# Design review: a nanobody against a YceI-like domain

The target is the lipid/polyisoprenoid-binding YceI-like domain-containing protein from Oceanospirillales.

Target sequence: MRFSIRAFIISLAVTFSSLSMADWSLQQPSSIHFLTSKNTHTTEIHHFKKFNASVNASGIAKLTIDLASVDTRIGIRDERMQEHLFETSRFSQASFEAEIPADVFAKVNAGQQTQFELKGKISLHGEQAQAGCQVIISPNKDKTITVTSITPMLIAAEDFKLVAGINKLKEIAGLKSITYTVPLNFSLSFKAD

Starting nanobody, numbered sequentially from its first residue: QVQLVESGGGSVQAGGSLRLSCAASGVISSIFLMGWFRQAPGKQREFVAAIFVASGRAYYADSVKGRFTITRDNAKNTMYLQMDSLKPEDTAVYYCNAGSLLSGRDGSPYWGQGTQVTVSS

Folding the sequences together gives this model.
């Protein structure tokens, strides 16, 4: 087993540096908000209270949202969204995954505020669709990073089989309309692990 | 820590080629991203190219796309920038850059001292 000691040391070093480390973890304050409009002219801003995000060493960003954490500031509406819209007993999370370009990381590491088009895949309600928005990444003096949406991410209910759930909420609430396209904005703060 | 040594700079006529090298030594396991920046006199430092160490995925500034190629030799821990079809606008000091995806307090990202590239018309 002459090569096993040398190969073992090399393998362990590569394994430690490559596979076991998350490079960034989410910190507060961070927020995810979305907008709905009812009866044509009444627009409201809602948020999710529980979510997590990370970026790995290969530049793959992942965001997960606990859908039961939806907060419209009206408890019965939150329950109805969980039951009839998101169906959280079956689909507890939404997720987003994106590849971040190396030039973005290189510029941010060089201390440059950087704007780019974030493109990725949303998983929501058992369906998947591509989505994107313009974001700005700002390196801060305390070695943290802030990622802020400049344009909203547009979530179309029909892409995720959510139209029936929206129509049910409209019926229950006695509303004339609820929008099917939902703008979503975020500001996410990250620290180095 | 990590030390970066650039080489391969020089003077060349427009349309010519140069190949820059950046040799990395020290704590190599902390390097996930390597790249090149350049700075012309009176201008801010600008991004040129970057490569992920693990995947080998490479990214380029629009001004050099199609003319420059970044590669890495894993065995030598050395990154290369092949610069073809050089233009006078490419004249600058070229800096090698490396580090984690997230800058650290200990001078991460790491920078080389720079190598001059001069392209005459």
């Amino acid at each position: 087993m002459r090569f096993s000691i040398r190969a073992f040391i090399i393998s362990l070093a590569v394994t430690f540096s490559s596979l076991s480390m998350a490079d960034w973890s989410l910190q507060q304050p961070s927020s995810i908000h979305f907008l709905t409009s009812k009866n044509t002219h009444t627009t409201e801003i809602h948020h999710f209270k529980k979510f997590n995000a990370s970026v790995n060493a290969s530049g793959i960003a992942k965001l997960t949202i606990d859908l039961a954490s939806v907060d419209t500031r009206i408890g019965i509406r939150d329950e109805r969204m969980q039951e009839h819209l998101f169906e959280t007993s079956r689909f507890s999370q939404a997720s987003f995954e994106a590849e971040i370009p190396a030039d973005v990381f290189a510029k941010v590491n060089a201390g440059q505020q950087t704007q780019f088009e974030l493109k990725g895949k949303i998983s929501l309600h058992g369906e998947q669709a591509q989505a994107g928005c313009q974001v700005i990444i700002s390196p801060n003096k305390d070695k943290t990073i802030t990622v802020t949406s400049i344009t909203p991410m547009l979530i179309a209910a029909e892409d995720f089989k959510l139209v029936a759930g929206i129509n049910k909420l409209k019926e229950i609430a006695g509303l004339k309309s609820i929008t099917y396209t939902v703008p979503l904005n975020f500001s996410l703060s990250f620290k180095a692990d | 820590q990590v030390q970066l040594v650039e080489s391969g700079g020089g003077s060349v006529q427009a349309g010519g080629s140069l190949r820059l090298s950046c040799a990395a030594s020290g704590v190599i396991s902390s390097i996930f991203l390597m790249g090149w920046f350049r700075q012309a006199p009176g201008k801010q430092r600008e991004f040129v190219a970057a490569i992920f160490v693990a995947s080998g995925r490479a990214y380029y500034a629009d001004s050099v796309k199609g003319r420059f190629t970044i590669t890495r030799d894993n065995a030598k821990n050395t990154m290369y920038l092949q610069m073809d079809s050089l233009k006078p606008e490419d004249t600058a000091v070229y800096y090698c850059n490396a580090g984690s995806l997230l800058s650290g307090r200990d001078g991460s990202p790491y920078w080389g001292q720079g190598t001059q590239v001069t392209v005459s018309s």

Every structure and every ranking below is computed, not measured; no experiment stands behind any claim about binding.

## 1. S29H, L33M, R57Y, R105A

With S29H, L33M, R57Y and R105A together, the predicted affinity of the binder for the target falls sharply, and the starting design remains the incumbent. In that design, Leu33 in CDR1 packs against the target's Ala102, Phe105 and Ala106, while Arg57 in CDR2 forms a salt bridge with the target's Glu99. Ser29 and Arg105 have no steady contact. The mutant has no dependable modelled pose, so its new contacts cannot be read. One likely cost is the salt bridge, which an uncharged tyrosine cannot make, but four edits arrive together and none can be blamed alone.

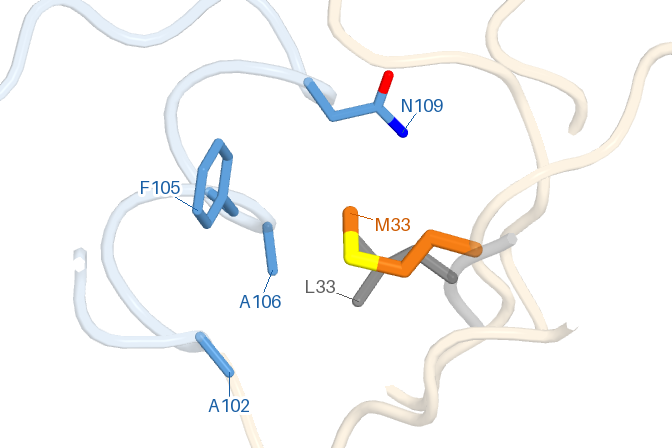
Close-up of L33M, with the old side chain in gray, the new one in orange and the target's Ala102, Phe105, Ala106 and Asn109 in blue. Only one of the repeated predictions is pictured each time, with dashes for its possible hydrogen bonds; the description keeps to bonds found in a majority of the models.

## 2. L102F, S103N

By the model's reckoning, the L102F, S103N mutant is a weaker binder than the incumbent, which stays in place. Both edits sit in CDR3. Leu102 packs on the target's Trp24, Ile145 and Ala192, and the backbone of Ser103 hydrogen-bonds to the target's Asn109. The model does not settle on a trustworthy placement for the mutant. Phenylalanine is still hydrophobic and asparagine still polar, so the known contacts do not explain the result or separate the two edits.

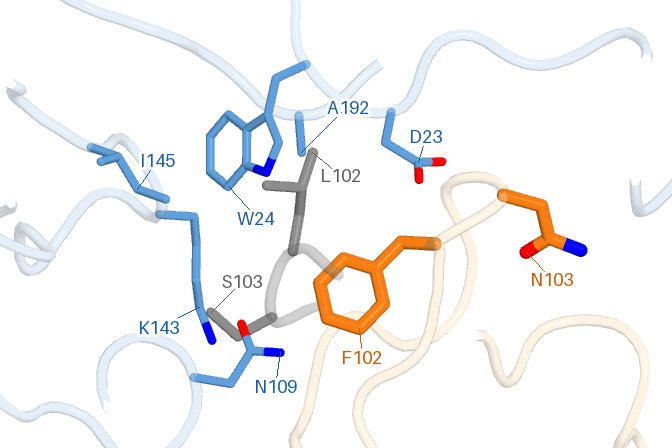
Close-up of L102F and S103N, the mutant laid onto the earlier design's pose, near the target's Trp24, Asn109, Ile145 and Ala192.

## 3. F52Y

Taken alone, the F52Y mutant may well bind the target much more tightly than the incumbent, according to the prediction, and it becomes the new incumbent. Phe52 in CDR2 packs on the target's Ser58, Gly59, Pro101, Ala102 and Phe105. Tyr52 keeps all of that packing, and its side chain adds a hydrogen bond to the backbone of the target's Ile100. Ser103 also gains a hydrogen bond to Asn109, while Arg45 and Arg57 each lose one elsewhere. The probable reason for the gain is that tyrosine stays aromatic while adding a polar group.

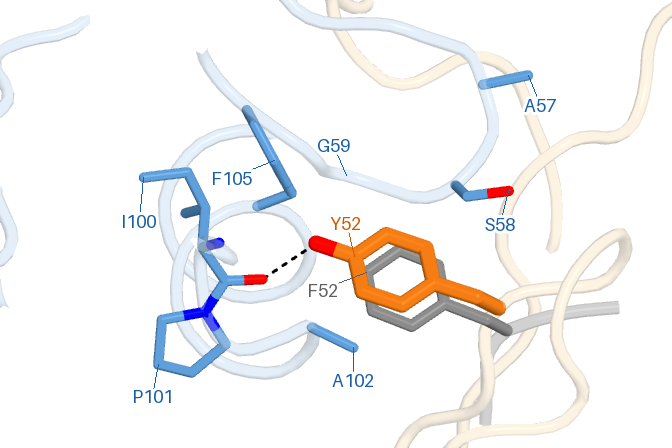
Close-up of F52Y beside the target's Ser58, Gly59, Ile100, Pro101, Ala102 and Phe105.

## 4. A50K, Y52H, R57K, L101W

Once A50K, Y52H, R57K and L101W are introduced, the binder becomes a far weaker one by prediction, and the F52Y design remains the incumbent. Three edits fall in CDR2: Ala50 packs on the target's Ala102, Tyr52 has the contacts just described, and Arg57 pairs with Glu99. The fourth replaces Leu101 in CDR3, which packs on the target's Ala57 and Phe105. No reliable pose emerges for the mutant. A charged lysine in place of small Ala50 plausibly suits this hydrophobic neighborhood badly, though the four effects cannot be separated.

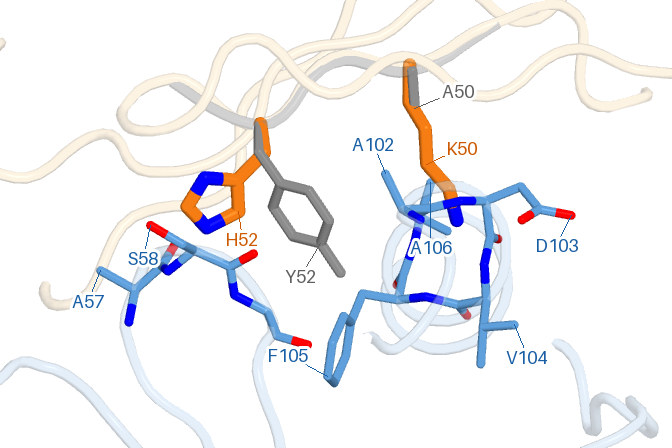
Close-up of A50K and Y52H, the mutant laid onto the earlier design's pose, near the target's Ser58, Gly59, Ala102 and Phe105.

## 5. P109S

Next to the incumbent, the P109S mutant binds the target much worse in the model's ranking, so Pro109 stays. This residue lies late in CDR3 and packs on the target's Asn109. Ser109 still packs there, so the direct contact survives. The losses are elsewhere in the loop: the backbones of Ser100 and Ser103 give up their hydrogen bonds to Asn109, and Leu102 no longer packs on Ile145. The drop may therefore reflect a disturbed loop more than a lost contact at the edited position.

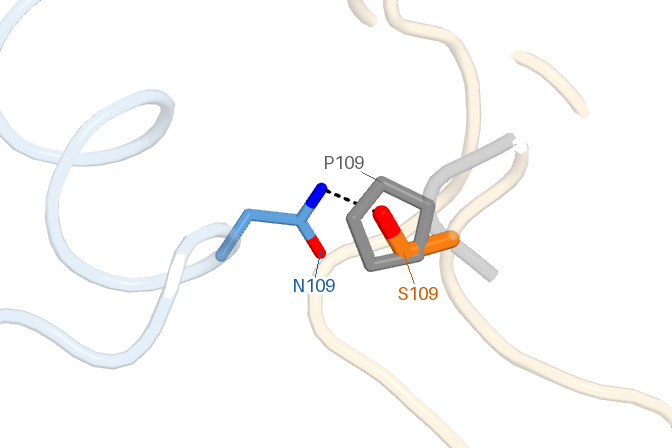
Close-up of P109S beside the target's Asn109.

## 6. L33D, Y59W

The interaction made by the L33D, Y59W mutant is predicted to lose a great deal of strength against the incumbent, which is kept. In CDR1, Leu33 gives up its packing on the target's Ala102, Phe105 and Ala106, and Asp33 hydrogen-bonds to Asn109 instead. In CDR2, Trp59 keeps packing on Pro101, Ala102 and Asp103 but loses Tyr59's hydrogen bond to Glu99. Placing a negative charge where a greasy side chain sat is a likely penalty, although the edits were not tested apart.

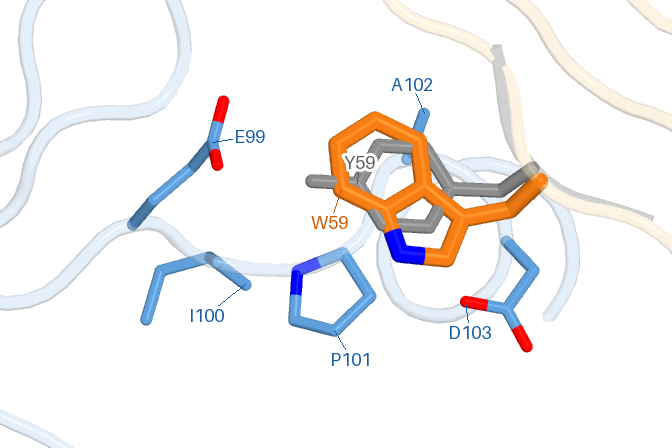
Close-up of Y59W beside the target's Glu99, Pro101, Ala102 and Asp103.

## 7. Y59F, L101G

With Y59F and L101G, the predicted affinity of the binder for the target falls steeply, and the incumbent does not change. Phe59 still packs on the target's Pro101 and Ala102 but cannot repeat Tyr59's hydrogen bond to Glu99. In CDR3, Leu101 packs on Ala57 and Phe105, whereas Gly101 only grazes Trp24 and Asn109. Hydrogen bonds from Ser100 and Ser103 to Asn109 vanish too. Removing the whole leucine side chain probably hurts, but the pairing leaves each edit's share open.

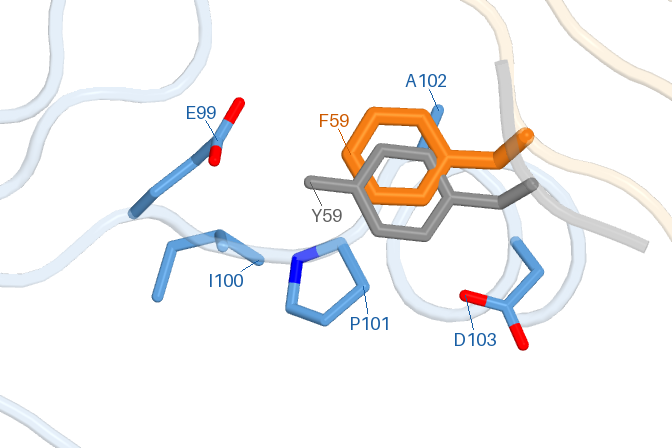
Close-up of Y59F beside the target's Glu99, Pro101, Ala102 and Asp103.

## 8. S55R, S103F

By the model's reckoning, the S55R, S103F mutant is a far weaker binder than the incumbent, which holds its place. Ser55 in CDR2 has only a marginal contact with the target's Ser58; Arg55 packs there and forms a salt bridge with Glu99. In CDR3, Phe103 packs on Trp24, Val108, Asn109 and Ile145, but Ser103's hydrogen bonds to Asn109 are gone, as is Leu102's packing on Trp24 and Ile145. The new contacts evidently do not repay the lost ones, perhaps because phenylalanine cannot replace serine's polar role.

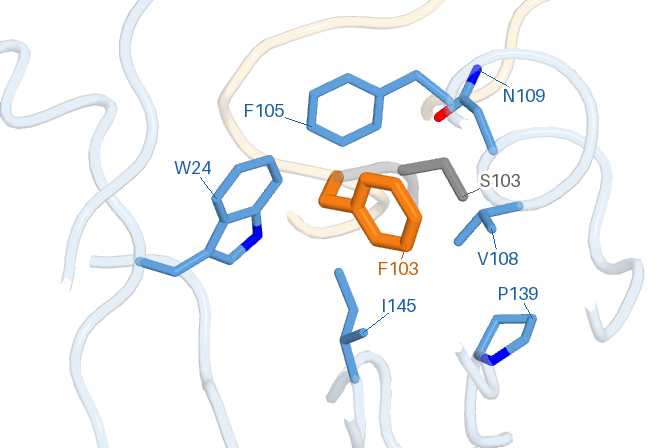
Close-up of S103F beside the target's Trp24, Val108, Asn109 and Ile145.

## 9. L33V, Y59R, S100W, L101H

Taken as a set, the L33V, Y59R, S100W, L101H mutant may well bind the target less tightly than the incumbent, on the model's evidence, and is not carried forward. Val33 keeps only Phe105 of Leu33's three packing partners. Arg59 packs on Pro101 and Asp103 without a hydrogen bond to Glu99. In CDR3, Trp100 hardly meets the target, and His101 moves to Asp23, Ala192 and Asp193. Valine's smaller size may account for the thinner packing at position 33; the overall result belongs to all four edits.

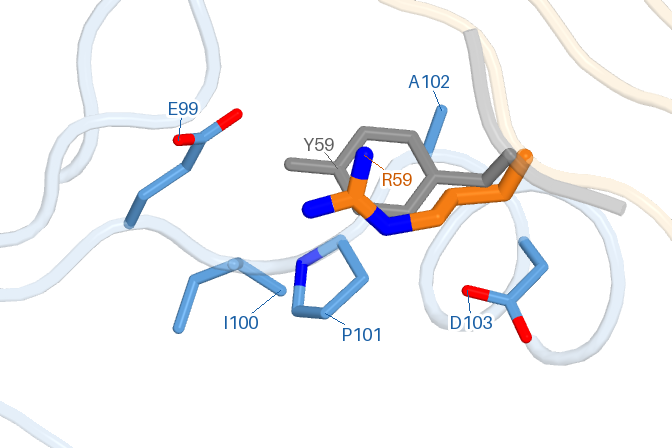
Close-up of Y59R beside the target's Glu99, Pro101, Ala102 and Asp103.

## 10. S100N

Once S100N is introduced, the binder becomes a weaker one by prediction, and Ser100 is retained. This CDR3 residue uses its backbone to hydrogen-bond to the target's Asn109. Asn100 merely grazes that residue, and both of Ser103's hydrogen bonds to it disappear as well. Here a single edit isolates the effect: a bulkier polar side chain is no help, possibly because it unsettles the neighboring loop contacts.

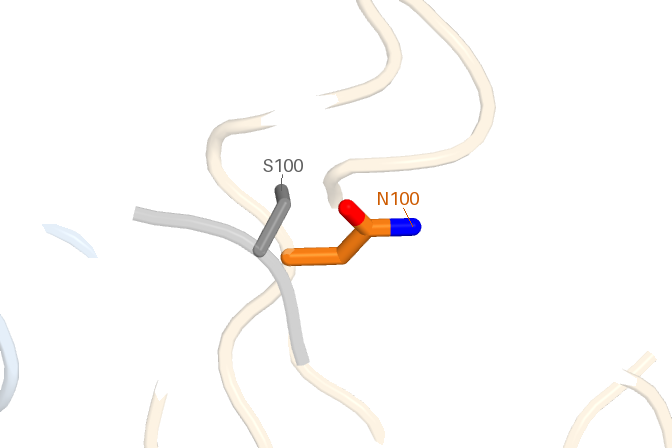
Close-up of S100N, where no target residue is close enough to be drawn.

## 11. Y52S, Y59F, S100G, S103Y

Next to the incumbent, the Y52S, Y59F, S100G, S103Y mutant binds the target much worse in the computed ranking, so none of its edits is kept. Tyr52 and Tyr59 in CDR2 supply aromatic packing and hydrogen bonds, while Ser100 and Ser103 in CDR3 hold the target's Asn109. The mutant's modelled pose is too uncertain to show what replaces them. Serine's small side chain cannot reproduce Tyr52's broad packing, a plausible part of the loss among four simultaneous edits.

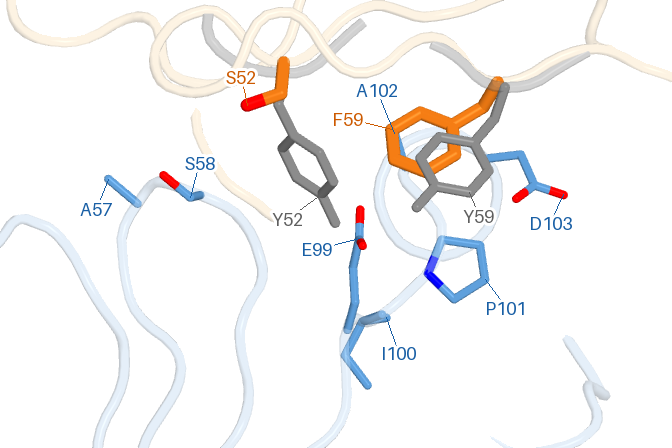
Close-up of Y52S and Y59F, the mutant laid onto the earlier design's pose, near the target's Ser58, Glu99, Ile100 and Pro101.

## 12. L102A

The interaction made by the L102A mutant is predicted to lose strength against the incumbent, and Leu102 stays. In the incumbent, this CDR3 residue packs on the target's Trp24, Ile145, Lys191 and Ala192. Ala102 of the binder has no steady contact, and the hydrogen bonds from Ser100 and Ser103 to Asn109 are lost too. Phe32 gains packing on Phe105, without rescuing the ranking. As a lone edit, this suggests that the leucine's hydrophobic bulk matters in this design.

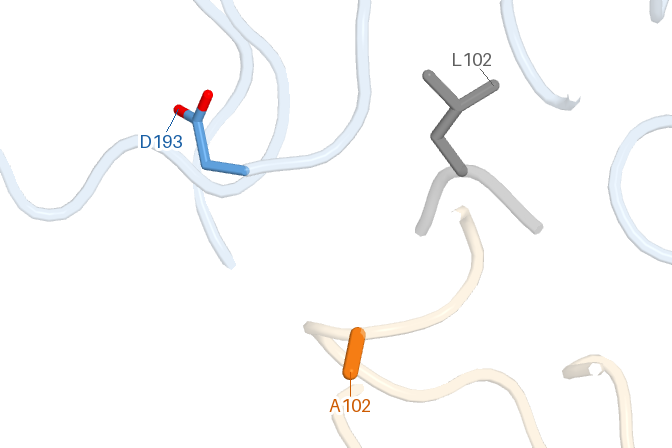
Close-up of L102A, the old binder laid onto the new pose, with the target's Asp193 drawn.

## 13. A50N, Y52W, S103N, G104Y

With A50N, Y52W, S103N and G104Y, the predicted affinity of the binder for the target falls heavily, and the F52Y design is still the incumbent. Ala50 and Tyr52 pack on the target from CDR2, Ser103 hydrogen-bonds to Asn109, and Gly104 lies near Lys143 with little contact. No confident arrangement is available for the mutant. Tryptophan is aromatic but larger than tyrosine, so a poor fit at position 52 is possible; the combination does not prove it.

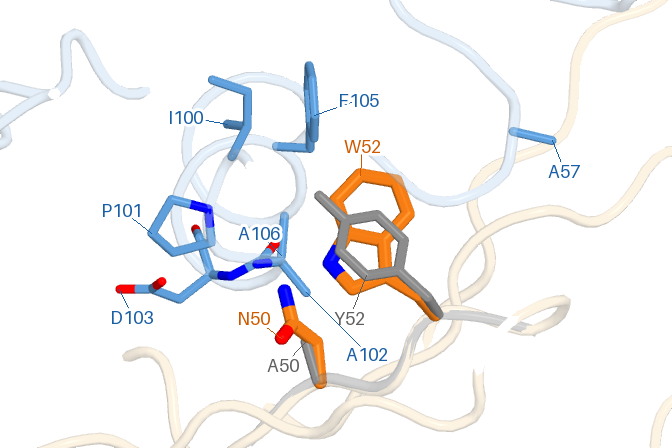
Close-up of A50N and Y52W, the mutant laid onto the earlier design's pose, near the target's Ile100, Pro101, Ala102 and Phe105.

## 14. F32L, S55N

By the model's reckoning, the F32L, S55N mutant is a stronger binder than the incumbent, and both edits are carried forward. In CDR1, Phe32 packs on the target's Ala22, while Leu32 packs on Ala57. In CDR2, Asn55 touches Ser58 as lightly as Ser55 did. Leucine preserves the hydrophobic character at position 32, but these modest changes do not really explain the gain, nor do they show which edit brings it.

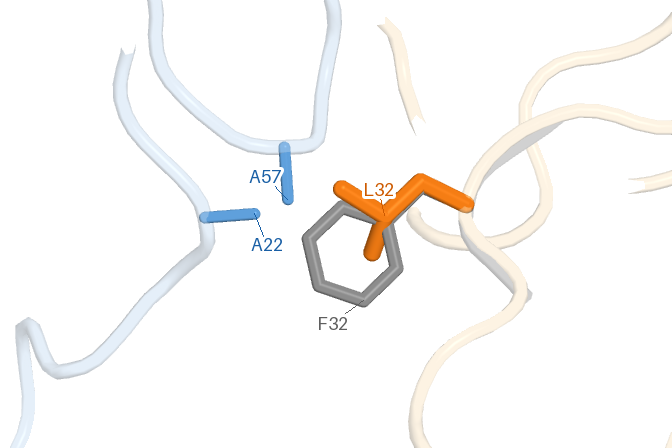
Close-up of F32L beside the target's Ala22 and Ala57.

## 15. Y59G

Taken alone, the Y59G mutant may well bind the target as tightly as the incumbent, by prediction, so the incumbent keeps Tyr59. Gly59 gives up the hydrogen bond to the target's Glu99 and nearly all the packing, leaving slight contact with Ala102 and Asp103. The pose shifts, and Arg57 gains hydrogen bonds to the backbone of Ser58, Gly59 and Ile100 on the target. Those polar contacts may offset what the tyrosine gave.

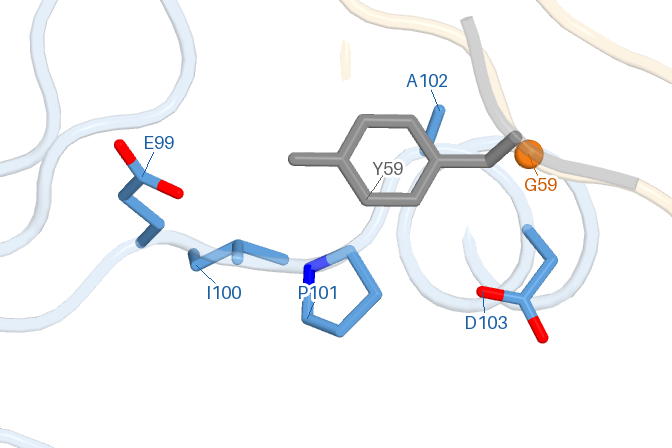
Close-up of Y59G beside the target's Glu99, Ile100, Pro101, Ala102 and Asp103.

## 16. L32F, Y59G, G99A, P109S

Once L32F, Y59G, G99A and P109S are introduced together, the binder becomes a tighter one by prediction, and all four are carried forward. Phe32 packs on the target's Trp24, Ala57 and Phe105, a wider reach than Leu32 had. Gly59 has little contact, but Arg57 again gains backbone hydrogen bonds, to Ser58 and Ile100. In CDR3, Ala99 now packs on Asn109, and Ser109's side chain hydrogen-bonds to that residue's backbone. The added aromatic surface at position 32 may contribute, though the gain cannot be divided among the edits.

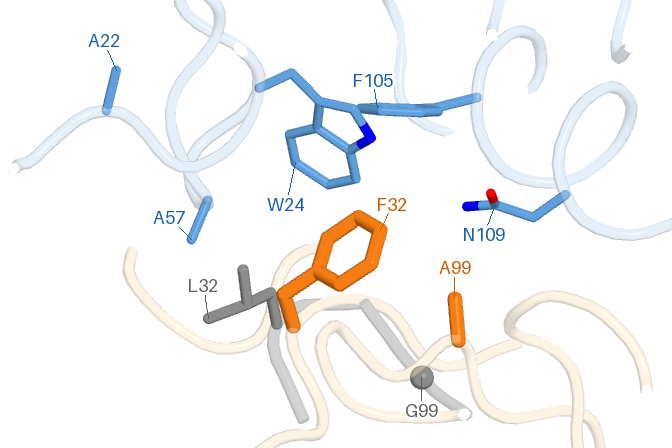
Close-up of L32F and G99A beside the target's Trp24, Ala57, Phe105 and Asn109.

## The best design

The last incumbent is the best of the run, ranked far above the start by prediction. It differs from the start by F52Y, S55N, Y59G, G99A and P109S; position 32 is phenylalanine again.

Final nanobody: QVQLVESGGGSVQAGGSLRLSCAASGVISSIFLMGWFRQAPGKQREFVAAIYVANGRAGYADSVKGRFTITRDNAKNTMYLQMDSLKPEDTAVYYCNAASLLSGRDGSSYWGQGTQVTVSS

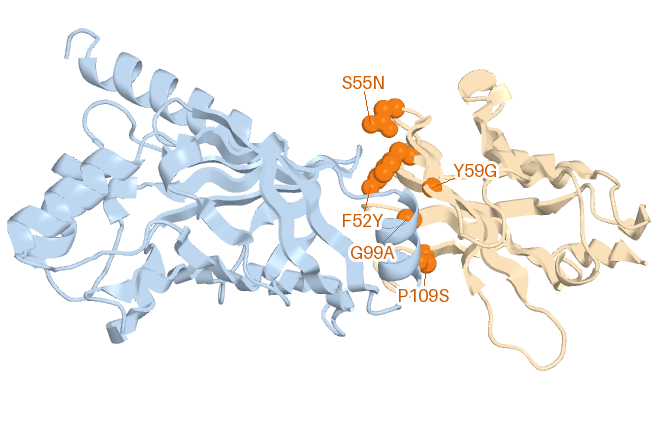
The whole final complex, with the target in pale blue, the binder in pale orange and the side chains that differ from the start as orange spheres.

## What this target wants from a binder

The predictions favor a hydrophobic center flanked by well-chosen polar contacts. Position 52 gives the clearest lesson: tyrosine beats phenylalanine in a direct comparison, pairing aromatic packing with a hydrogen bond to Ile100. Leu33 and Ala50 suit the target's Ala102 region, with Leu33 also reaching Phe105 and Ala106; every replacement tried at either position ranks lower, though always in company. Position 32 accepts leucine or phenylalanine.

Arg57 is worth keeping for its salt bridge with Glu99 and its hydrogen bonds to the target's backbone. Position 59 is more forgiving, since glycine matches tyrosine once Leu32 and Asn55 are present.

In CDR3, hydrophobic residues at 101 and 102 are the safer choice. The lone L102A edit supports this at 102, but only in the earlier background, and the evidence at 101 comes from combinations. The target's Asn109 rewards polar contact, yet the way to reach it depends on context: P109S ranks far lower by itself in the earlier design, then appears in the best one alongside other edits.

The predictions advise against charge at 33 or 50, loss of bulk at 102, and asparagine at 100. They also caution against counting contacts as gains: S55R with S103F adds several and still ranks far lower.